The target was a putative pterin-4-alpha-carbinolamine dehydratase from Pseudomonadaceae.

Target sequence: MSDAQPSQVQAAAAEESRVSDEELTTLLEQIPDWNIRVRNGVKQLEKVYGFKDFKQALNFVNAVGGMAEKANHHPALLLEWGQVTVTWWSHEIKGLHPRDFQLASRTDELSK

Starting antibody Fv, numbered sequentially along each chain: VH: EVQLVESGGGLVQPGGSLRLSCAASGFTSGTKYFHWVRQAPGKGLEWVASIRLDPPSTYYADSVKGRFTISADTSKNTAYLQMNSLRAEDTAVYYCARYGPKRSQARAFHYWGQGTLVTVSS VL: DIQMTQSPSSLSASVGDRVTITCRASQSVANLLAWYQQKPGKAPKLLIYSADKLQSGVPSRFSGSRSGTDFTLTISSLQPEDFATYYCQQLLLFPYTFGQGTKVEIK

This is the structural model for those sequences.
């Protein structure tokens, strides 16, 4: 019996799609204000942004949401008065892909 | 030219409070973090807390969560460590540290102060 | 939390010897590992960052390498001023844990 189960094939493909340790260091240099955190075994990129009030924070959330929708790749967004926490990861591979770093960098550009 | 100077150490009884300061000078743009690292007499280094400014995002070692608060005043280029409910095991030299200015030098402590001694004893 | 285990805890060596200190992470930290030198009564000094990058002003006899979760600091020809304690630190995930230290003594 040489055939892998479908779930085992999906898990192997997901592992191959995640950024390698060598890539991770280089990619993090591009987004120095972002940190990695682990939730339920899944690595995620996270950054907190500050704003003078809730309206400006809401506008930022909408801008990031719009960018995410166009990219067909979506972050977690936590909106609070005067701040937004943005978390990027790739759900389908339960980890980090180079696109998450690209979108983190574009998120930084939207905050300027 | 780049300098970190800790202050506020001293002798305090268990259960007491103390506030440490880390004054930074010679830094320009690019680095937003302050870190506190401590070293008990004759022991190794222990990371205590970090703050990223604008807005504050704070991180703590489990051994100090709920008792210590890291903060900063960007107008004074100064970080603080408010230490409450102090215990004997908090006795240490407390160092302030910061990342380097280049992106490739982020995520290592390029700059260190000379430390300030905190002694928690009856 | 990521545990960082250094070995040996201490060593004695002669001037001119090649010295190797190892640090093992309990899980992947990628290349986000730093090495520090600390002399008695002084603050730590950065030697190596990102596992293998030599900090400016640090003599070229110091080098770092990674194999998986095993990291090595090498002093190719030990000098009298290298008597110190050496620490590794991972900087991938908070808490940014240090190894317990390796004391290098000159015979």
């Amino acid at each position: 019996m040489s055939d892998a189960q479908p779930s085992q094939v999906q898990a192997a493909a997901a592992e191959e799609s995640r950024v390698s340790d060598e890539e991770l260091t280089t990619l993090l240099e591009q987004i120095p204000d972002w940190n990695i955190r682990v939730r339920n075994g899944v690595k995620q990129l996270e950054k907190v942004y500050g704003f003078k009030d809730f309206k400006q924070a809401l506008n930022f959330v909408n801008a990031v949401g719009g960018m995410a929708e166009k990219a067909n790749h979506h972050p977690a967004l936590l909106l609070e008065w005067g701040q937004v926490t943005v978390t990027w990861w790739s759900h389908e591979i339960k980890g980090l892909h180079p696109r998450d770093f690209q979108l983190a960098s574009r998120t930084d550009e939207l905050s300027k | 030219e780049v300098q970190l100077v800790e202050s506020g150490g001293g002798l305090v009884q268990p259960g007491g409070s103390l506030r440490l300061s880390c004054a930074a000078s010679g830094f320009t743009s690019g680095t937003k973090y302050f870190h506190w690292v401590r070293q008990a007499p004759g022991k190794g280094l222990e990371w205590v807390a970090s703050i990223r400014l604008d807005p504050p995002s704070t991180y703590y070692a489990d051994s100090v969560k709920g008792r210590f608060t890291i903060s900063a005043d960007t107008s004074k280029n100064t970080a603080y460590l408010q230490m409450n409910s102090l215990r004997a095991e908090d006795t240490a030299v407390y160092y302030c540290a910061r990342y380097g200015p280049k992106r490739s030098q982020a995520r290592a402590f390029h700059y260190w102060g000379q430390g300030t001694l905190v002694t928690v004893s009856s | 939390d990521i545990q960082m285990t250094q070995s040996p805890s201490s060593l004695s060596a002669s001037v001119g010897d090649r010295v190797t200190i190892t640090c093992r992470a309990s899980q992947s930290v990628a290349n986000l590992l730093a090495w520090y030198q600390q002399k008695p009564g002084k603050a730590p000094k950065l030697l190596i960052y990102s596992a293998d990058k030599l900090q400016s002003g640090v003599p070229s006899r110091f080098s770092g390498s990674r194999s998986g979760t095993d990291f090595t600091l090498t002093i190719s020809s030990l000098q009298p001023e290298d008597f110190a304690t050496y620490y590794c630190q991972q900087l991938l995930l908070f808490p940014y844990t240090f190894g317990q230290g390796t004391k290098v003594e000159i015979k």

All structures and binding outcomes described here were computed predictions, not measurements.

The first design changed heavy-chain lysine 32 to tyrosine in CDR-H1 and arginine 107 to isoleucine in CDR-H3. Lys32 had formed a salt bridge with target Asp33, while Arg107 lay against target Leu28 and hydrogen-bonded to the backbone of Ile31, Pro32 and Trp34. This binder was predicted to engage far less tightly than the starting antibody, which remained the baseline. It could not be placed reliably, perhaps because tyrosine lacks the charge and isoleucine the hydrogen-bond donors that those contacts required.

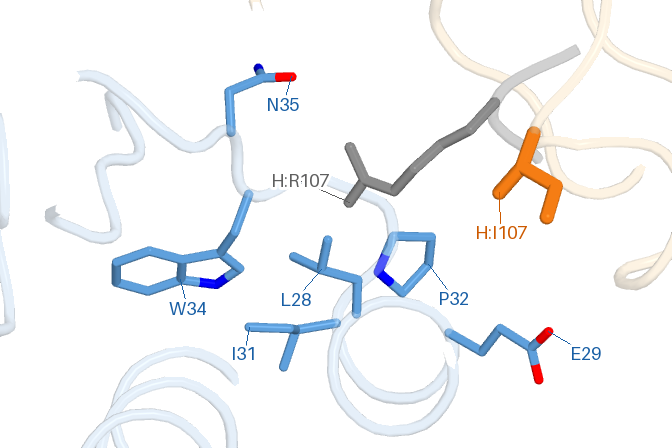
Heavy-chain arginine 107 (gray) to isoleucine (orange), overlaid on the baseline pose near target Leu28, Ile31, Pro32 and Trp34 (blue). The close-ups each come from a single predicted structure, whose polar contacts are dashed; the text goes by what most predictions agree on, which may be fewer bonds.

Light-chain leucine 93 to phenylalanine altered a CDR-L3 residue that rested on target Ile36 and Val38. The substitution was modelled as strongly unfavorable for binding. No dependable pose emerged, suggesting that this hydrophobic patch could not accommodate a rigid ring.

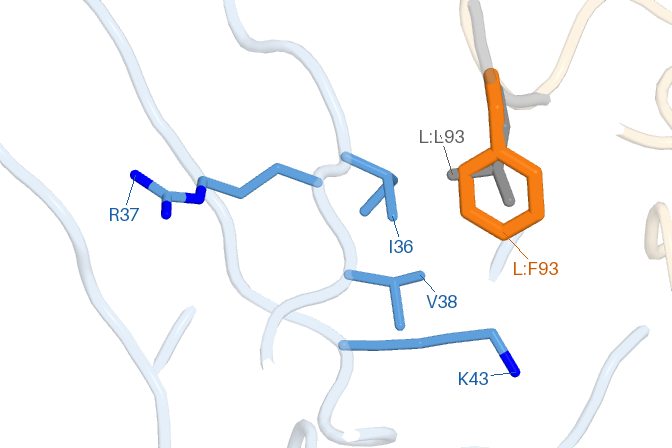
Light-chain leucine 93 to phenylalanine, with target Ile36 and Val38.

Light-chain alanine 30 to aspartate changed a CDR-L1 residue lying against target Asp21 and Leu24. The complex was predicted to be much looser than the baseline. Its geometry was uncertain, but a larger, polar side chain may have crowded the target helix, with repulsion from Asp21 a possible added cost.

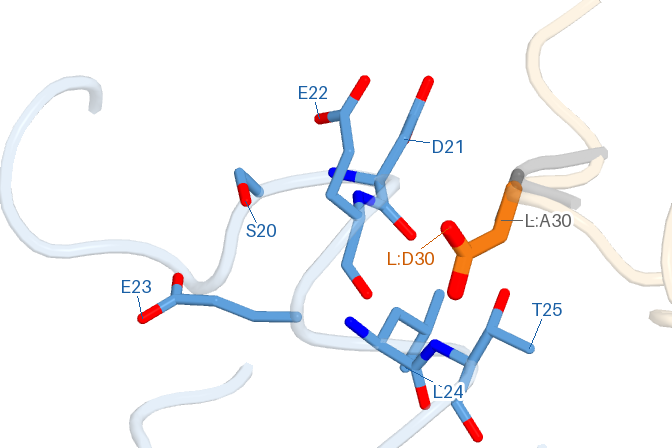
Light-chain alanine 30 to aspartate, overlaid on the baseline pose near target Asp21 and Leu24.

The next design combined heavy-chain serine 104 to aspartate with light-chain serine 28 to glutamate. Ser104 had grazed target Glu29, and Ser28 had hydrogen-bonded to target Asp21. The computed interface was far worse than the baseline's. No clear binding mode was found. Both substitutions put an acid near a target acid, so either could have caused repulsion.

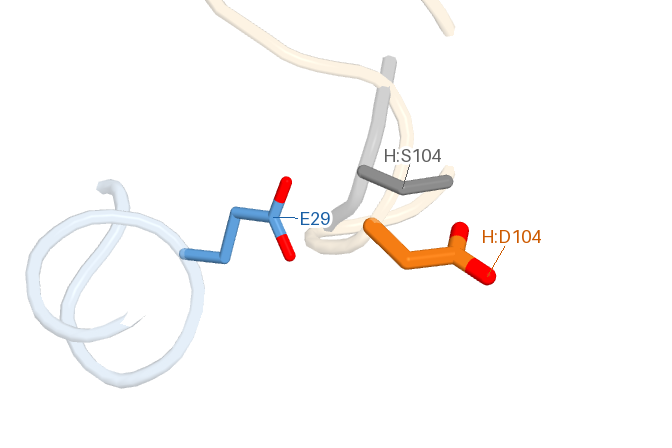
Heavy-chain serine 104 to aspartate, overlaid on the baseline pose near target Glu29.

Heavy-chain arginine 52 to lysine, in CDR-H2, was paired with arginine 103 to tyrosine, in CDR-H3. Arg52 had contacted target Asp33 and hydrogen-bonded to the Val48 backbone, close to the like-charged Lys47. Arg103 had contacted target Glu29 and Pro32 and hydrogen-bonded to the Gln30 backbone. This binder was expected to grip worse than the baseline. Lys52 only brushed Asp33 and Val48, Tyr103 made no lasting contact, and heavy-chain Arg107 lost its packing against target Leu28. These losses probably explained the decline, although neither substitution was tested alone.

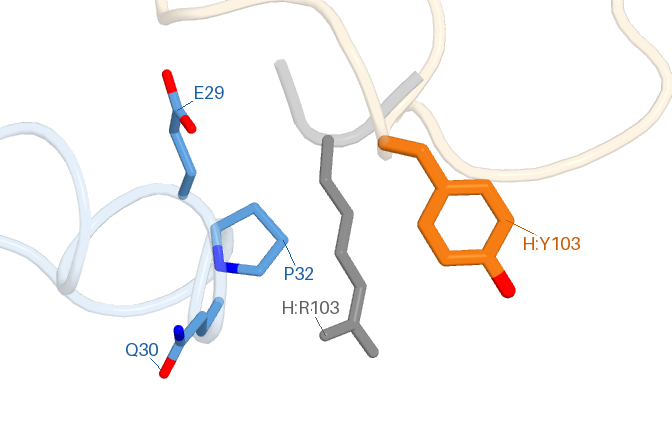
Heavy-chain arginine 103 to tyrosine, with target Glu29, Gln30 and Pro32.

Light-chain leucine 32 to glutamine replaced a CDR-L1 residue that leaned on target Thr25. The binder was predicted to engage far less tightly than the baseline. Its placement was unresolved, but a polar amide may have been a poor substitute for nonpolar packing against the helix.

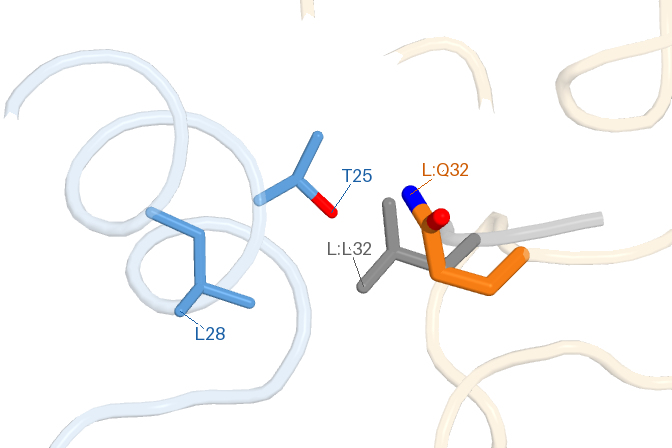
Light-chain leucine 32 to glutamine, with target Thr25 and Leu28.

Heavy-chain tyrosine 33 to histidine altered a CDR-H1 residue that hydrogen-bonded to target Asn35. The substitution was modelled as roughly neutral and was not kept. His33 had no persistent target contact, implying that the hydrogen bond contributed little.

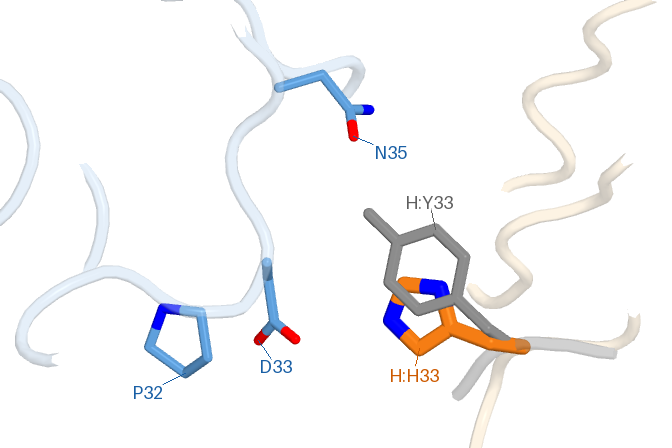
Heavy-chain tyrosine 33 to histidine, with target Pro32, Asp33 and Asn35.

Heavy-chain serine 57 to leucine was combined with light-chain leucine 92 to isoleucine. Ser57, in CDR-H2, had lightly touched target Val48, while Leu92, in CDR-L3, had skimmed target Leu24, Leu28, Ile36 and Lys43. The predicted complex was much looser than the baseline. No reliable pose was available to show whether added bulk at 57 or altered branching at 92 was responsible.

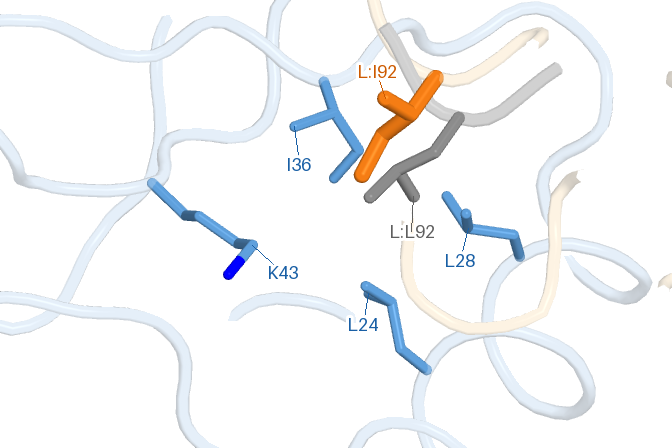
Light-chain leucine 92 to isoleucine, with target Leu24, Leu28, Ile36 and Lys43.

Light-chain alanine 30 to asparagine revisited the position beside target Asp21 and Leu24. The computed interface was far worse than the baseline's, with no settled pose. Because a neutral amide fared as poorly as aspartate, size or polarity seemed a likelier cause than charge alone.

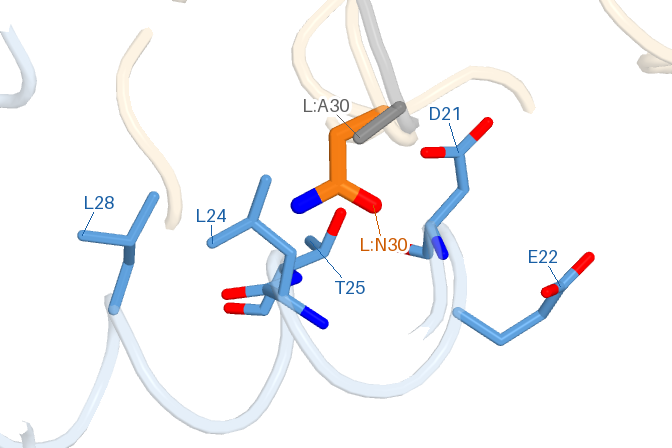
Light-chain alanine 30 to asparagine, overlaid on the baseline pose near target Asp21 and Leu24.

Heavy-chain arginine 103 to proline was introduced with light-chain leucine 91 to tyrosine. Arg103 had contacted target Glu29, Gln30 and Pro32, whereas Leu91, in CDR-L3, had no stable target contact. This binder was expected to grip better and became the baseline. Pro103 lay against Glu29, Tyr91 made no consistent contact, and heavy-chain Arg107 gained a hydrogen bond to the target Leu28 backbone and packing against Pro32. Proline may have stiffened CDR-H3, or tyrosine may have supported the loops indirectly, but their effects could not be separated.

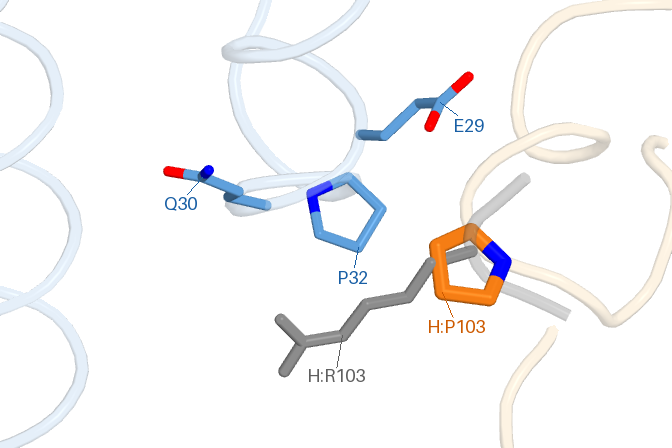
Heavy-chain arginine 103 to proline, with target Glu29, Gln30 and Pro32.

Light-chain lysine 53 to arginine changed a CDR-L2 residue with no regular target contact. The binder was predicted to engage about as tightly as the baseline, which was retained. Arg53 formed a salt bridge with target Glu29, whose benefit may have been offset by the cost of desolvating the charges.

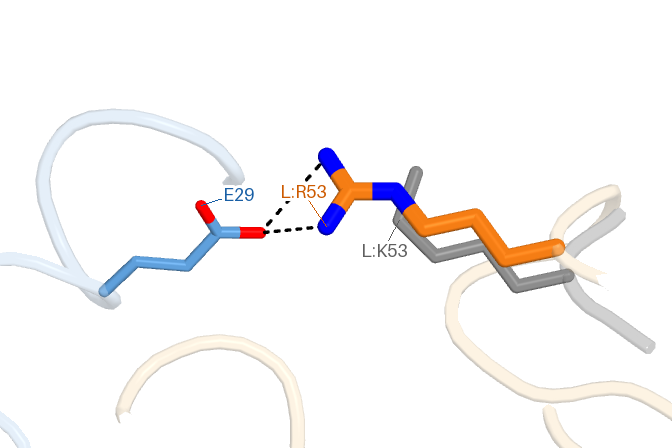
Light-chain lysine 53 to arginine, with target Glu29.

Light-chain serine 28 to histidine replaced a CDR-L1 hydrogen-bond partner of target Asp21. The substitution was modelled as unfavorable for binding. His28 kept the bond, so the contacts did not explain the result.

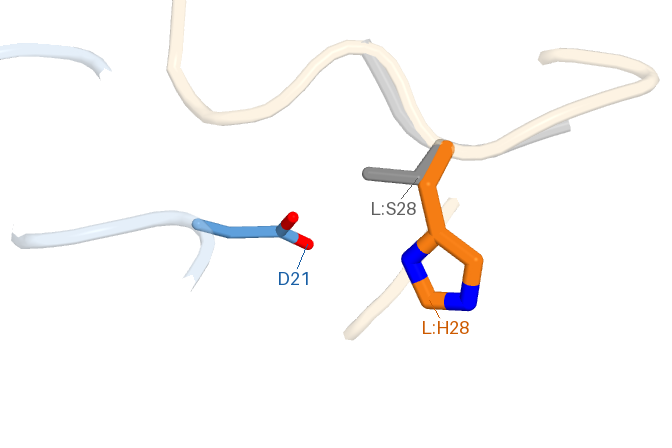
Light-chain serine 28 to histidine, with target Asp21.

Heavy-chain tyrosine 59 to arginine altered a CDR-H2 residue that only grazed target Asn35 in the baseline. The predicted complex was much looser and had no well-defined pose. So light a contact hardly explained this, although loss of the ring or repulsion from nearby target Arg37 might have contributed.

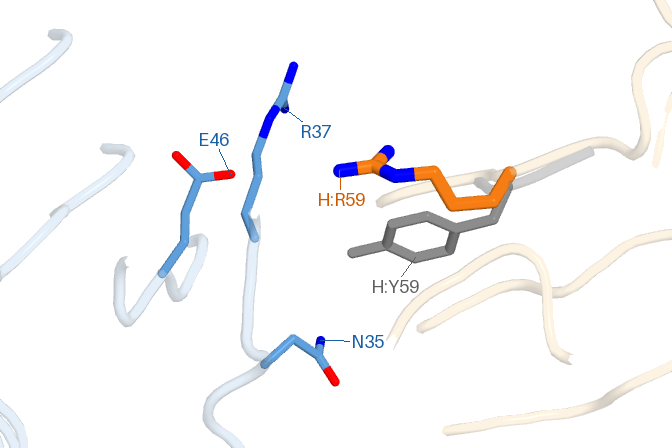
Heavy-chain tyrosine 59 to arginine, overlaid on the baseline pose near target Asn35, Arg37 and Glu46.

Light-chain asparagine 31 to tyrosine changed a CDR-L1 residue that touched target Thr25 and hydrogen-bonded to it through its own backbone. The computed interface was better, and this design became the baseline. Tyr31 preserved both interactions, added packing against target Asp21 and Glu22, and hydrogen-bonded to Glu22. The ring probably helped by covering more of the helix while its hydroxyl suited the acidic surface.

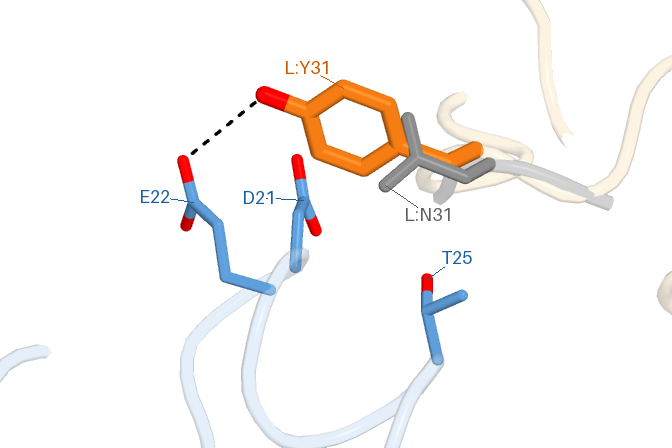
Light-chain asparagine 31 to tyrosine, with target Asp21, Glu22 and Thr25.

Heavy-chain glutamine 105 to tryptophan altered a CDR-H3 residue without a steady target partner. This binder was expected to grip worse than the baseline. Trp105 reached target Pro32, light-chain Leu32 regained contact with target Thr25, and heavy-chain Tyr33 switched its hydrogen bond from target Asn35 to the Pro32 backbone. However, heavy-chain Lys32 and Pro103 lost their packing against target Asp33 and Glu29, respectively, suggesting that the bulky indole disturbed more than it added.

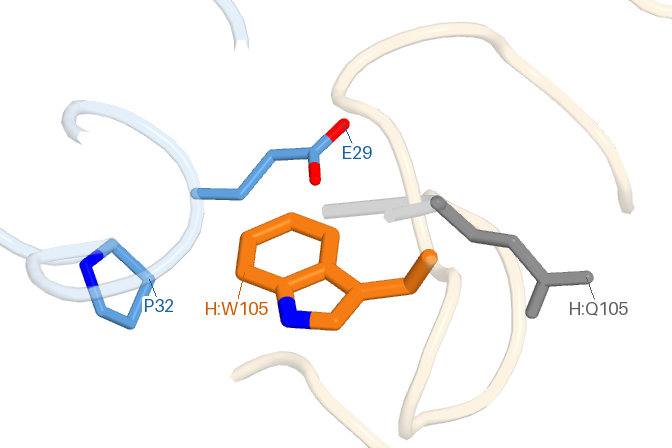
Heavy-chain glutamine 105 to tryptophan, with target Glu29 and Pro32.

Heavy-chain serine 57 to valine changed the CDR-H2 residue that brushed target Val48. The binder was predicted to engage more tightly than the baseline, and the substitution was kept. Val57 packed against Val48, probably supplying a compact hydrophobic match to the target strand. The leucine tried earlier may have been too long, although its accompanying substitution left that uncertain.

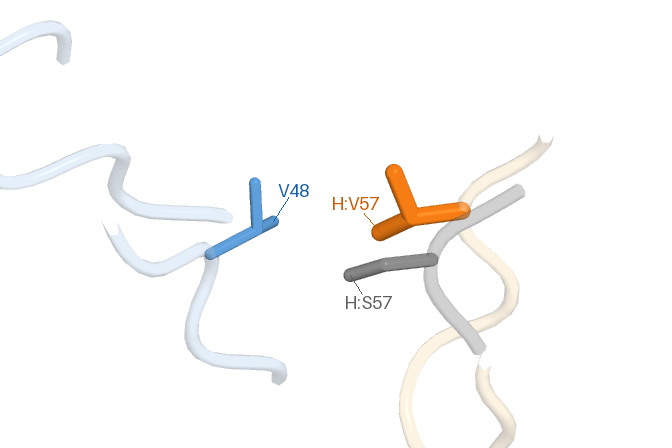
Heavy-chain serine 57 to valine, with target Val48.

The best design carried heavy-chain Val57 and Pro103 with light-chain Tyr31 and Tyr91. It was predicted to bind far better than the starting antibody, through a confidently modelled interface.

Final sequence: VH: EVQLVESGGGLVQPGGSLRLSCAASGFTSGTKYFHWVRQAPGKGLEWVASIRLDPPVTYYADSVKGRFTISADTSKNTAYLQMNSLRAEDTAVYYCARYGPKPSQARAFHYWGQGTLVTVSS VL: DIQMTQSPSSLSASVGDRVTITCRASQSVAYLLAWYQQKPGKAPKLLIYSADKLQSGVPSRFSGSRSGTDFTLTISSLQPEDFATYYCQQYLLFPYTFGQGTKVEIK

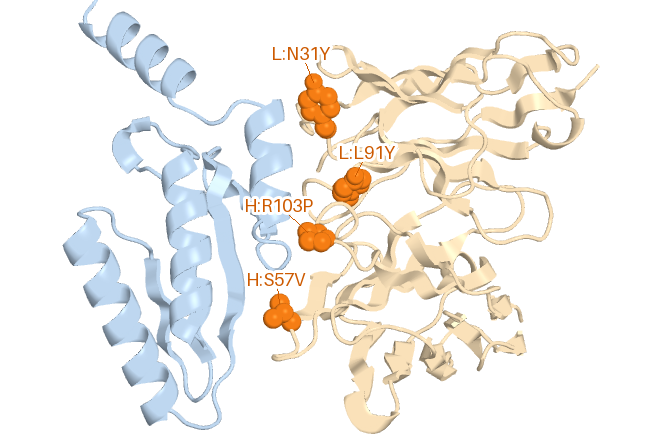
The final complex, with the target pale blue, the binder pale orange and the substituted side chains as orange spheres.

Overall, the predictions favored a binder that met the acidic target helix with light-chain Ser28, a small Ala30, an aromatic Tyr31 and a nonpolar Leu32, while framework Arg66 paired with target Asp21. On the target strands, they favored aliphatic side chains: light-chain Leu92 and Leu93 at the Ile36 and Val38 patch, and heavy-chain Pro55 and Val57 at Val48. Heavy-chain Arg107 donated hydrogen bonds to the target backbone, with heavy-chain Lys32 at target Asp33 and Tyr59 at target Asn35. Heavy-chain Pro103 and light-chain Tyr91 were supported only as a pair. The predictions disfavored added acids facing the helix, larger residues at light-chain 28 and 30, bulky rings at light-chain 93 and heavy-chain 105, and arginine at heavy-chain 59.